Interviewer: The target is a phage tail fiber protein from Enterobacteriaceae, possibly just one domain of it: MLTLKNITRYIPEFPADFPDVVWLQTEDGLDWYYHRARFADDTVKICYDKTGLIRSFSTDVQHLSPEGFSVTEVSPASIPEGMKDPAGWCWDGKKIKPVTTVVTTRTRAELLADLARLQAEIESLKD
The starting design, a minibinder of 63 residues, is: SHEMRITRRGALRLFREKQREYPEYEVDLIPPKPQDRDVLAVLVIADNGQVLDSWRLILIPEQ

Predicted complex (target, then binder):
């Protein structure tokens, strides 16, 4: 299983002689376009953000341009039946899991206050 | 995806044309590989990293 982490733009020591070319590297300094060939043909490549949220995936790595993301590969058997759309799924470093909305410990009163505030903001938008 | 033979100037013109055609997406010019220095790519990319369309550009000499 290969993982290429935290892909960002960089300028290589000996860049190609073309203006405006985009170079991408992992946090470890590995060029993405060179190293993406290391992914197996028969795996699914998963593009995920810093919170672990899955943003896209493909069996063909050429369909991913992962600036701002990380990429890992999993066997096709590891893909949940409901994951035709990546929304609502995360990568925890080992498995694909549903996003748990951890999350809101906000009271009913706090939620109602937020709703009222949003409604007031909408009403303040005069034509 | 698309493949075409094109001059260096033509490749840059295509790149700029796609940037203008798709202002809501990232459009990137991708460098040649060391073993295939005459091939570029232009990619149209959604904000989730999905490539929506692509052109493989095989460079030919200028006139």
């Amino acid at each position: 299983m290969l993982t290429l982490k935290n892909i960002t733009r960089y300028i290589p020591e000996f860049p190609a002689d073309f203006p405006d070319v985009v170079w991408l590297q992992t946090e470890d300094g590995l060029d993405w376009y060179y190293h993406r060939a290391r992914f197996a043909d028969d795996t699914v490549k998963i593009c995920y953000d810093k919170t672990g949220l899955i943003r896209s995936f493909s069996t063909d790595v050429q369909h991913l341009s992962p600036e701002g993301f990380s990429v890992t590969e999993v066997s096709p058997a590891s893909i949940p039946e409901g994951m035709k759309d990546p929304a609502g799924w995360c990568w925890d470093g080992k498995k694909i899991k549903p996003v748990t909305t951890v999350v809101t410990t906000r009271t009913r009163a706090e939620l109602l206050a937020d709703l009222a505030r949003l409604q007031a903001e909408i009403e303040s938008l005069k034509d | 995806s698309h493949e075409m033979r094109i001059t260096r100037r033509g490749a840059l013109r295509l790149f700029r044309e796609k940037q203008r055609e798709y202002p809501e997406y990232e459009v990137d010019l991708i460098p040649p590989k060391p073993q295939d220095r005459d091939v570029l790519a232009v990619l149209v990319i959604a904000d989730n990293g999905q490539v929506l369309d692509s052109w493989r550009l095989i460079l030919i000499p200028e006139q």
Where on the target does it sit?

Designer: Mostly over a loop running from Asp17 to Val22, with the target's Phe18 packed against the binder's helix and strands. Nearby lie Arg9, Trp23 and Tyr33, then a second patch around Arg55, Ser56 and His63 to Glu67. Every pose and every verdict on binding here is computed; none has been measured.

Interviewer: Round 1 brings Leu12 to Glu and Leu43 to Arg. Is binding better or worse than in the parent sequence?

Designer: Leu12, on the binder's helix, packs against target Pro19. Leu43, on a strand, only grazes Tyr33 and Ser65. The prediction is much worse, so the parent sequence stays. The model settles on no pose, so there are no new contacts to read. Glu12 probably puts a charge where a greasy side chain is preferred.

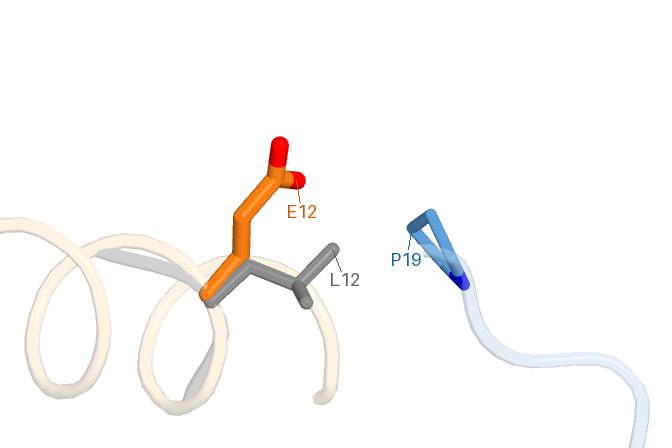
Leu12 to Glu on the parent's pose, with the old side chain gray, the new one orange and target Pro19 blue. Throughout, dashed lines are the polar contacts of just the one model drawn; some don't hold up in repeat predictions, and the text doesn't count them.

Interviewer: Round 2 pairs Asp28 to Gln with Gly49 to Lys. Tighter or looser?

Designer: Asp28 forms a salt bridge with target Arg9 and packs on Val22, though it also sits near the like-charged Glu67. Gly49, in a loop, shares a backbone-to-backbone hydrogen bond with Ser65. The pair is predicted to be far looser and is dropped, again without a dependable pose. Gln28 is neutral, so it likely gives up the charge pairing with Arg9.

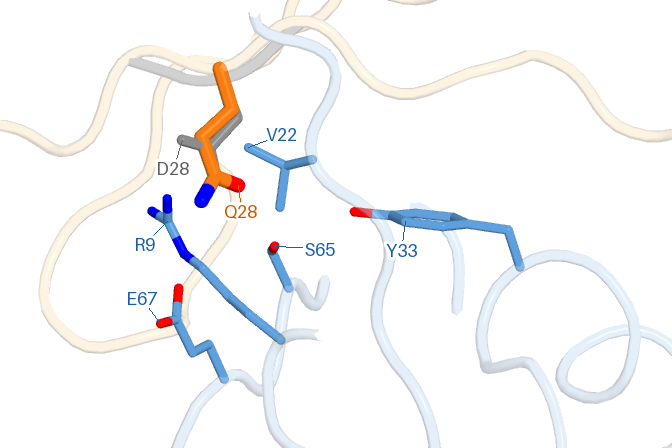
Asp28 to Gln on the parent's pose, near target Arg9, Val22, Tyr33, Ser65 and Glu67.

Interviewer: In round 3, Pro31 becomes Ile and Leu59 becomes Phe. Does that enhance affinity?

Designer: Pro31 packs on Val21 and Trp23, and Leu59 on Phe18. No: predicted affinity is strongly diminished, and the parent sequence is kept. The complex has no reliable placement. Phe59 may simply be too bulky beside Phe18, but the two mutations can't be separated.

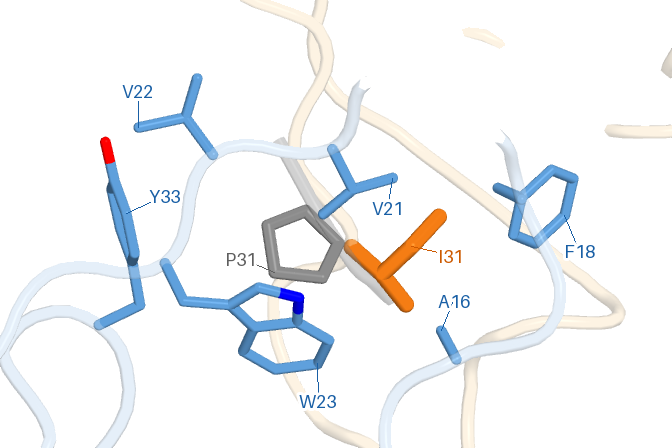
Pro31 to Ile on the parent's pose, near target Ala16, Phe18, Val21, Val22, Trp23 and Tyr33.

Interviewer: Round 4 has Leu29 to Arg and Val51 to Phe. Better or worse?

Designer: Leu29 packs on Val21 and bonds backbone to backbone with Val22. Val51 does much the same at the other patch, packing on His63 and Leu64 and pairing its backbone with His63. The model expects much worse binding, so neither mutation is carried forward. No trustworthy pose emerges. A charged Arg29 is probably a poor partner for greasy Val21.

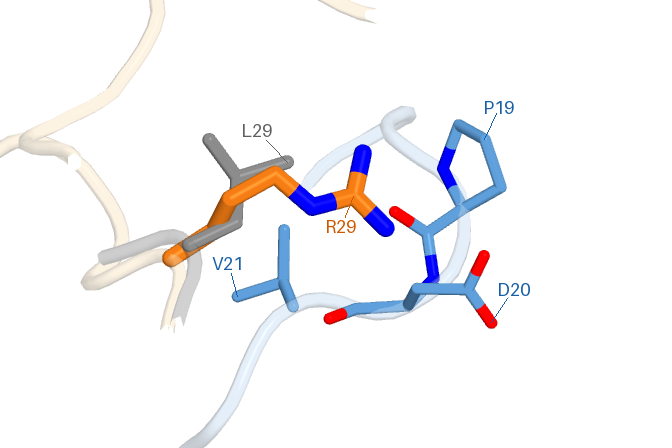
Leu29 to Arg on the parent's pose, near target Pro19, Asp20 and Val21.

Interviewer: Round 5 keeps both positions greasy: Leu29 to Ala, Val51 to Leu. Tighter or looser than the parent sequence?

Designer: The starting contacts are the ones just described. It comes out much looser in the prediction, and the parent sequence stands. The pose is unresolved here too. Ala29 is small and likely covers less of Val21.

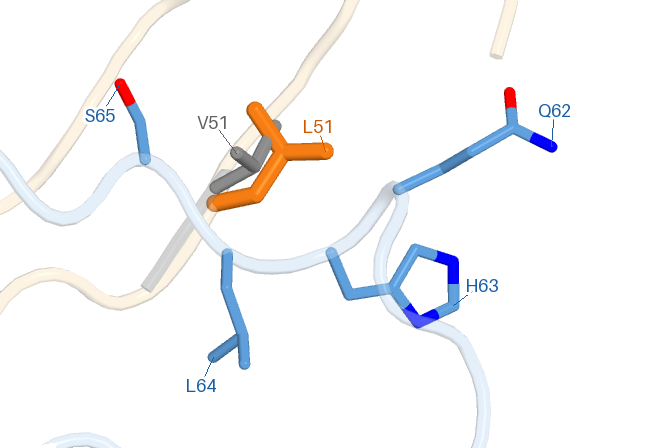
Val51 to Leu on the parent's pose, near target Gln62, His63, Leu64 and Ser65.

Interviewer: Round 6 is a triple: Leu12 to Ile, Leu29 to Glu and Asp47 to Ala. Is affinity enhanced?

Designer: Leu12 covers Pro19, Leu29 covers Val21, and Asp47 only brushes Arg55 and Phe69. No, the computed affinity is greatly diminished, and the triple is set aside. The model can't place it. Glu29, like Arg29, probably brings charge to a greasy contact.

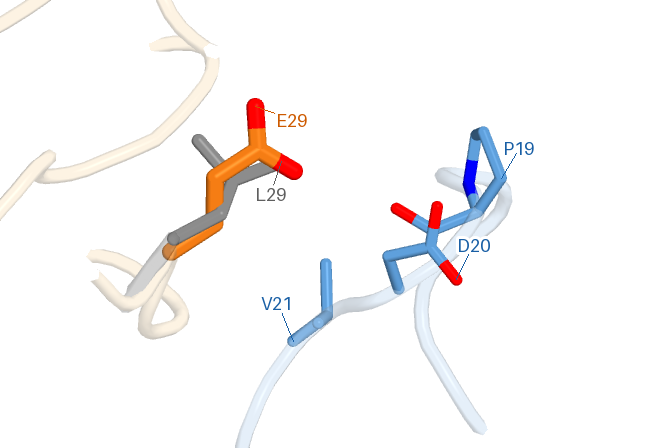
Leu29 to Glu on the parent's pose, near target Pro19, Asp20 and Val21.

Interviewer: Round 7 combines Glu17 to Ala, Pro31 to Tyr and Val42 to Ile. Better or worse?

Designer: Only Pro31 has steady contacts, with Val21 and Trp23. Predicted binding drops sharply, so the parent sequence remains. There is no pose to interpret, and the old contacts don't explain the size of the drop.

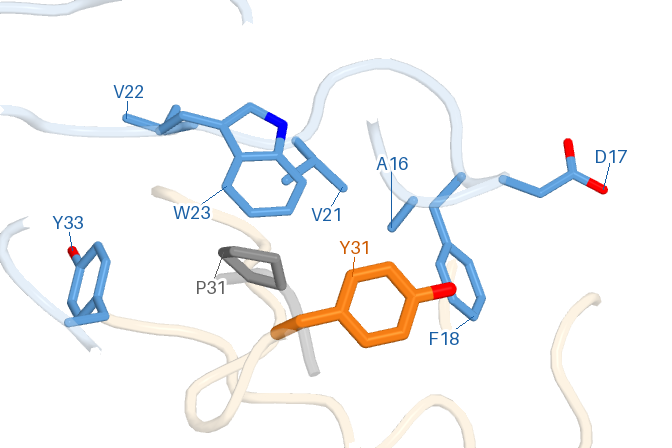
Pro31 to Tyr on the parent's pose, near target Ala16, Asp17, Phe18, Val21, Val22, Trp23 and Tyr33.

Interviewer: Round 8 offers Glu26 to His and Ile45 to Phe. Tighter or looser?

Designer: Glu26 has a salt bridge with Arg9 but lies close to Glu67, which shares its negative charge. Ile45 packs on Ser65. The variant is predicted to be looser, a plain loss rather than a huge one, and isn't adopted. Its pose is uncertain. His26 lacks the negative charge that pairs with Arg9, which may contribute.

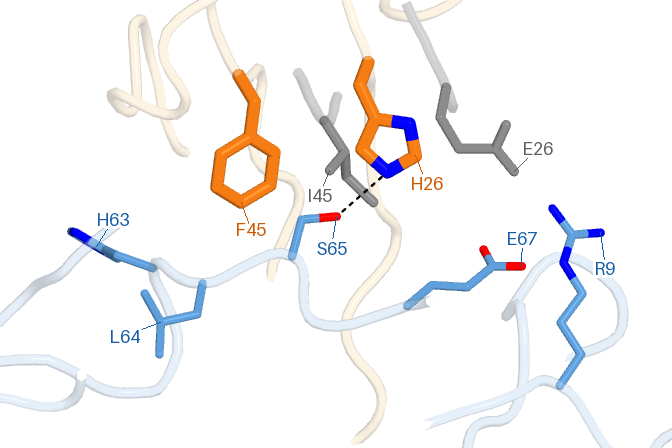
Glu26 to His and Ile45 to Phe, near target Arg9, His63, Leu64, Ser65 and Glu67.

Interviewer: Round 9 has Arg8 to Lys, Leu43 to Arg and Ile45 to Val. Any gain in affinity?

Designer: Arg8 pairs with Asp17 through a salt bridge and a side-chain hydrogen bond to its backbone, and it packs on Phe18. Leu43 makes only marginal contact, and Ile45 packs on Ser65. No, affinity is predicted to fall steeply, and the parent sequence holds. No pose is settled. Lys8 keeps the positive charge, so lost charge at that position can't be the explanation.

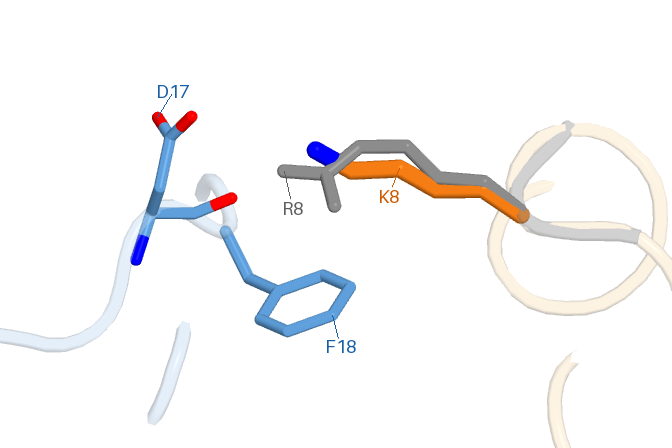
Arg8 to Lys on the parent's pose, near target Asp17 and Phe18.

Interviewer: Round 10: Asp28 to His, Leu40 to Ala, Gly49 to Ser. Better or worse?

Designer: Asp28 pairs with Arg9, Leu40 packs on Phe18, and Gly49 has its backbone bond to Ser65. Much worse, by the prediction, and all three are discarded. The interface can't be modelled confidently. Ala40 probably leaves Phe18 less covered, though its partners may matter as much.

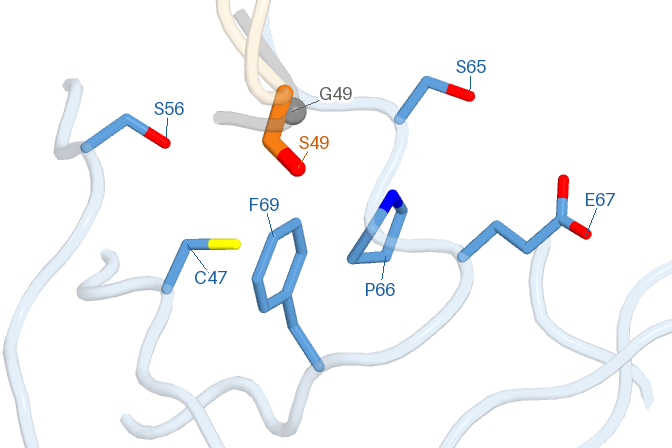
Gly49 to Ser on the parent's pose, near target Cys47, Ser56, Ser65, Pro66, Glu67 and Phe69.

Interviewer: Round 11 changes Arg8 to His, Asp28 to Leu and Leu29 to Ile. Tighter or looser?

Designer: Arg8 and Asp28 hold the salt bridges to Asp17 and Arg9, while Leu29 packs on Val21. The model calls it far looser, so the parent sequence is unchanged. Again, no firm pose. Leu28 can't pair with Arg9's charge, a likely cost.

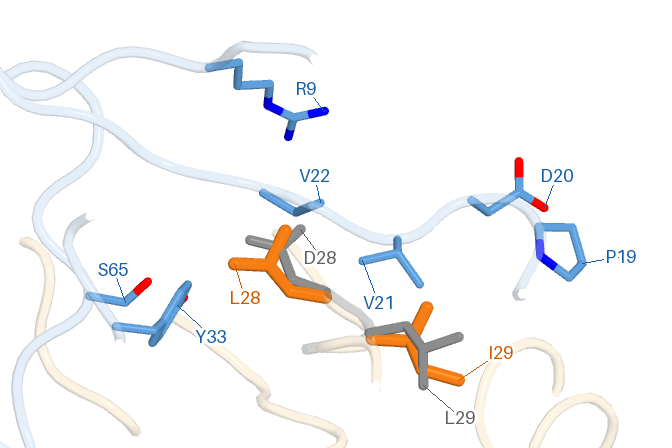
Asp28 to Leu and Leu29 to Ile on the parent's pose, near target Arg9, Pro19, Asp20, Val21, Val22, Tyr33 and Ser65.

Interviewer: Round 12 joins Pro31 to Tyr, Gly49 to Ser and Val51 to Met. Is affinity enhanced?

Designer: Pro31 touches Val21 and Trp23, Gly49 bonds to Ser65, and Val51 packs on His63 and Leu64. No, it is predicted to be heavily diminished, and nothing is kept. The pose stays undefined, and the contacts don't show which mutation is to blame.

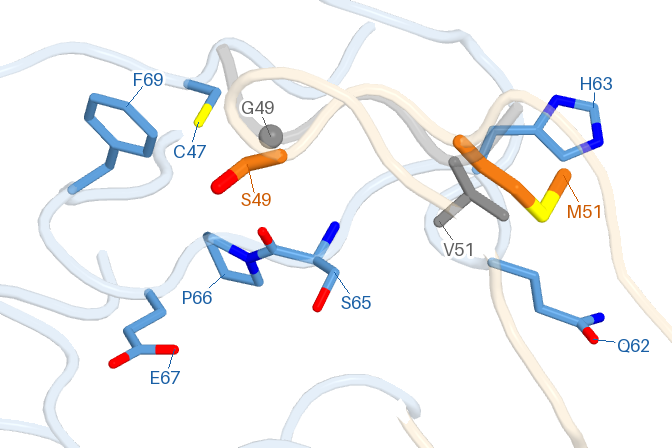
Gly49 to Ser and Val51 to Met on the parent's pose, near target Cys47, Gln62, His63, Ser65, Pro66, Glu67 and Phe69.

Interviewer: Round 13 is Asp28 to Thr with Leu29 to Ile. Better or worse?

Designer: Those residues meet Arg9 and Val22, and Val21 and Val22, respectively. Binding is expected to be much worse, and the parent sequence survives. The model commits to no pose. Thr28 is uncharged, so the pairing with Arg9 is probably lost once more.

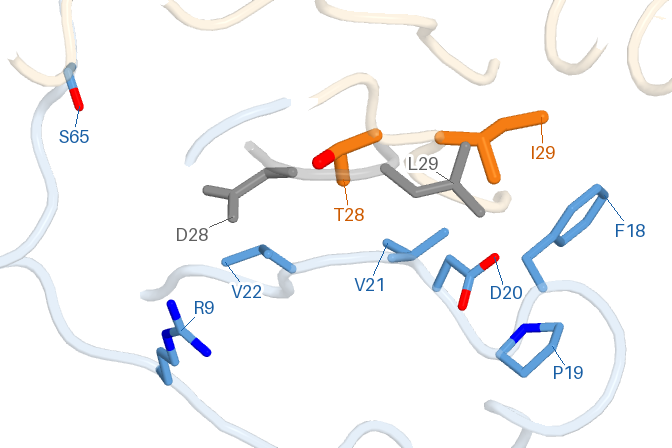
Asp28 to Thr and Leu29 to Ile, near target Arg9, Phe18, Pro19, Asp20, Val21, Val22 and Ser65.

Interviewer: Round 14 proposes Gln35 to Glu and Gly49 to Ala. Tighter or looser?

Designer: Gln35 sits in a loop without steady target contact, and Gly49 has its backbone bond to Ser65. This one is predicted to be far tighter, and it becomes the new parent sequence. Ala49 keeps the bond and adds packing on Cys47 and Phe69. Elsewhere Ala11 reaches Phe18, while Glu26 loses its salt bridge with Arg9. The small greasy methyl of Ala49 may help, but Glu35 still has no steady contact and neither mutation is tested alone.

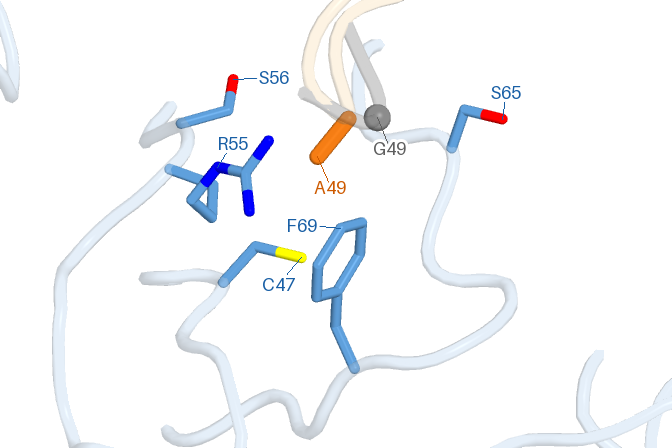
Gly49 to Ala, near target Cys47, Arg55, Ser56, Ser65 and Phe69.

Interviewer: Round 15 builds on that with Leu29 to Val and Leu40 to Tyr. Does affinity rise?

Designer: Leu29 now packs on Phe18, Asp20 and Val21, and Leu40 on Phe18. No, predicted affinity is diminished, plainly but not drastically, so the round 14 design stays the parent sequence. Tyr40 gains a hydrogen bond to Asp17, yet Val29 keeps only Phe18 and its backbone bond to Val22. The shorter Val29 probably reaches less of the loop.

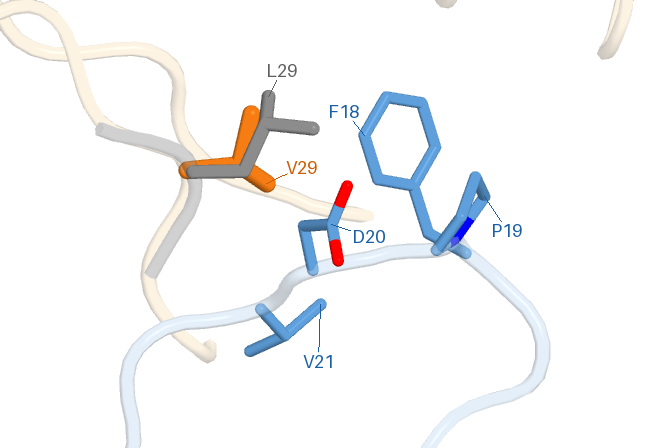
Leu29 to Val, near target Phe18, Pro19, Asp20 and Val21.

Interviewer: Round 16 takes Glu26 to Arg, Pro31 to Tyr and Ala49 back to Gly. Better or worse?

Designer: In this parent sequence Glu26 has only slight contact with Ser65. Pro31 packs on Val21, Trp23 and Tyr33, and Ala49 on Cys47 and Phe69. Binding is predicted to be much better, so all three are carried forward. Arg26 forms a salt bridge with Glu67 and hydrogen bonds to Ser65, despite lying near the like-charged Arg9. Tyr31 packs on Ala16, Val21 and Trp23, and Gly49 keeps its backbone bond. Opposite charges at Arg26 and Glu67 are a plausible reason, though the mutations arrive together.

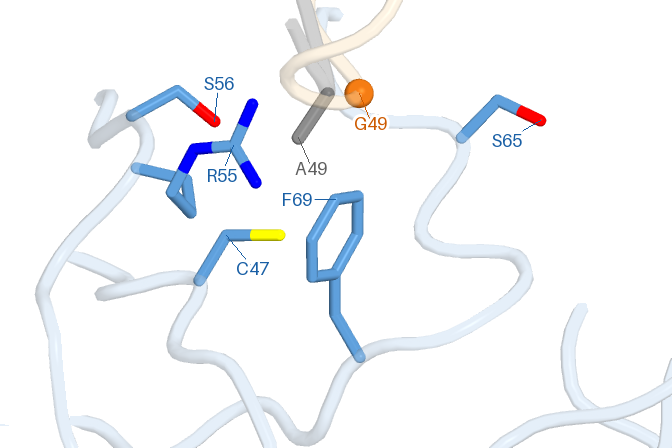
Ala49 to Gly, near target Cys47, Arg55, Ser56, Ser65 and Phe69.

Interviewer: Round 17 tries Leu12 to Val, Pro32 to Asn and Gln50 to Lys. Tighter or looser?

Designer: Leu12 now packs on Phe18, Pro32's backbone bonds to Arg36, and Gln50 barely meets Ser56 and His63. The prediction is far looser, and the parent sequence is retained. No pose holds up. Val12 is smaller and may cover Phe18 less well.

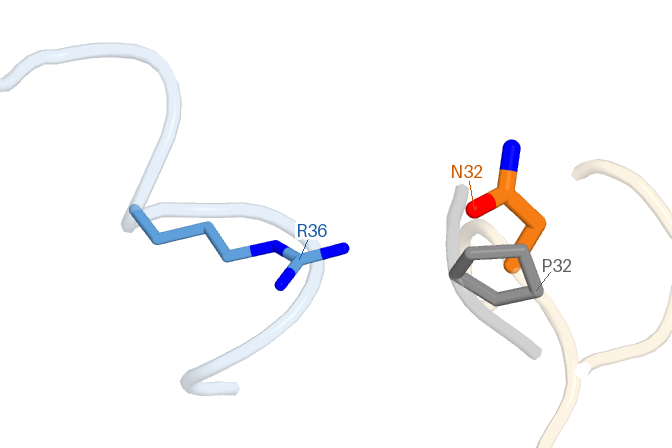
Pro32 to Asn on the parent's pose, near target Arg36.

Interviewer: Which design stands as the overall best?

Designer: The one from round 16, predicted to bind far better than the start. It carries Glu26 to Arg, Pro31 to Tyr and Gln35 to Glu: SHEMRITRRGALRLFREKQREYPEYRVDLIYPKPEDRDVLAVLVIADNGQVLDSWRLILIPEQ

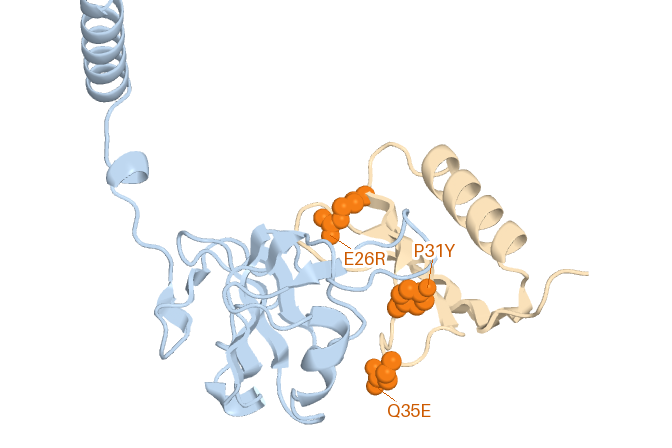
The whole complex, with the target pale blue, the binder pale orange and the side chains that differ from the start as orange spheres.

Interviewer: So what does this target want from a binder?

Designer: The predictions favor greasy cover over Phe18 and its loop: leucine at 12, 29, 40 and 59. Every replacement tried there sits in a losing set, even similar ones such as Ile29, so shape may matter as well as greasiness.

They also favor matched charges: Arg8 facing Asp17, Asp28 facing Arg9, and Arg26 facing Glu67. No substitute at 8 or 28 appears in an improved design. Arg26 does, but only in company.

At the second patch, Val51 and Ile45 look best left alone, and position 49 best kept small. Glycine and alanine both occur in improved designs, serine and lysine only in losing ones. Tyr31 depends on context: it loses in two sets and wins in one, where it packs on Trp23.

What to avoid is charge at 12 or 29, and loss of the negative charge at 28. Because the mutations always come in groups, each of these lessons is a lean, not a proof.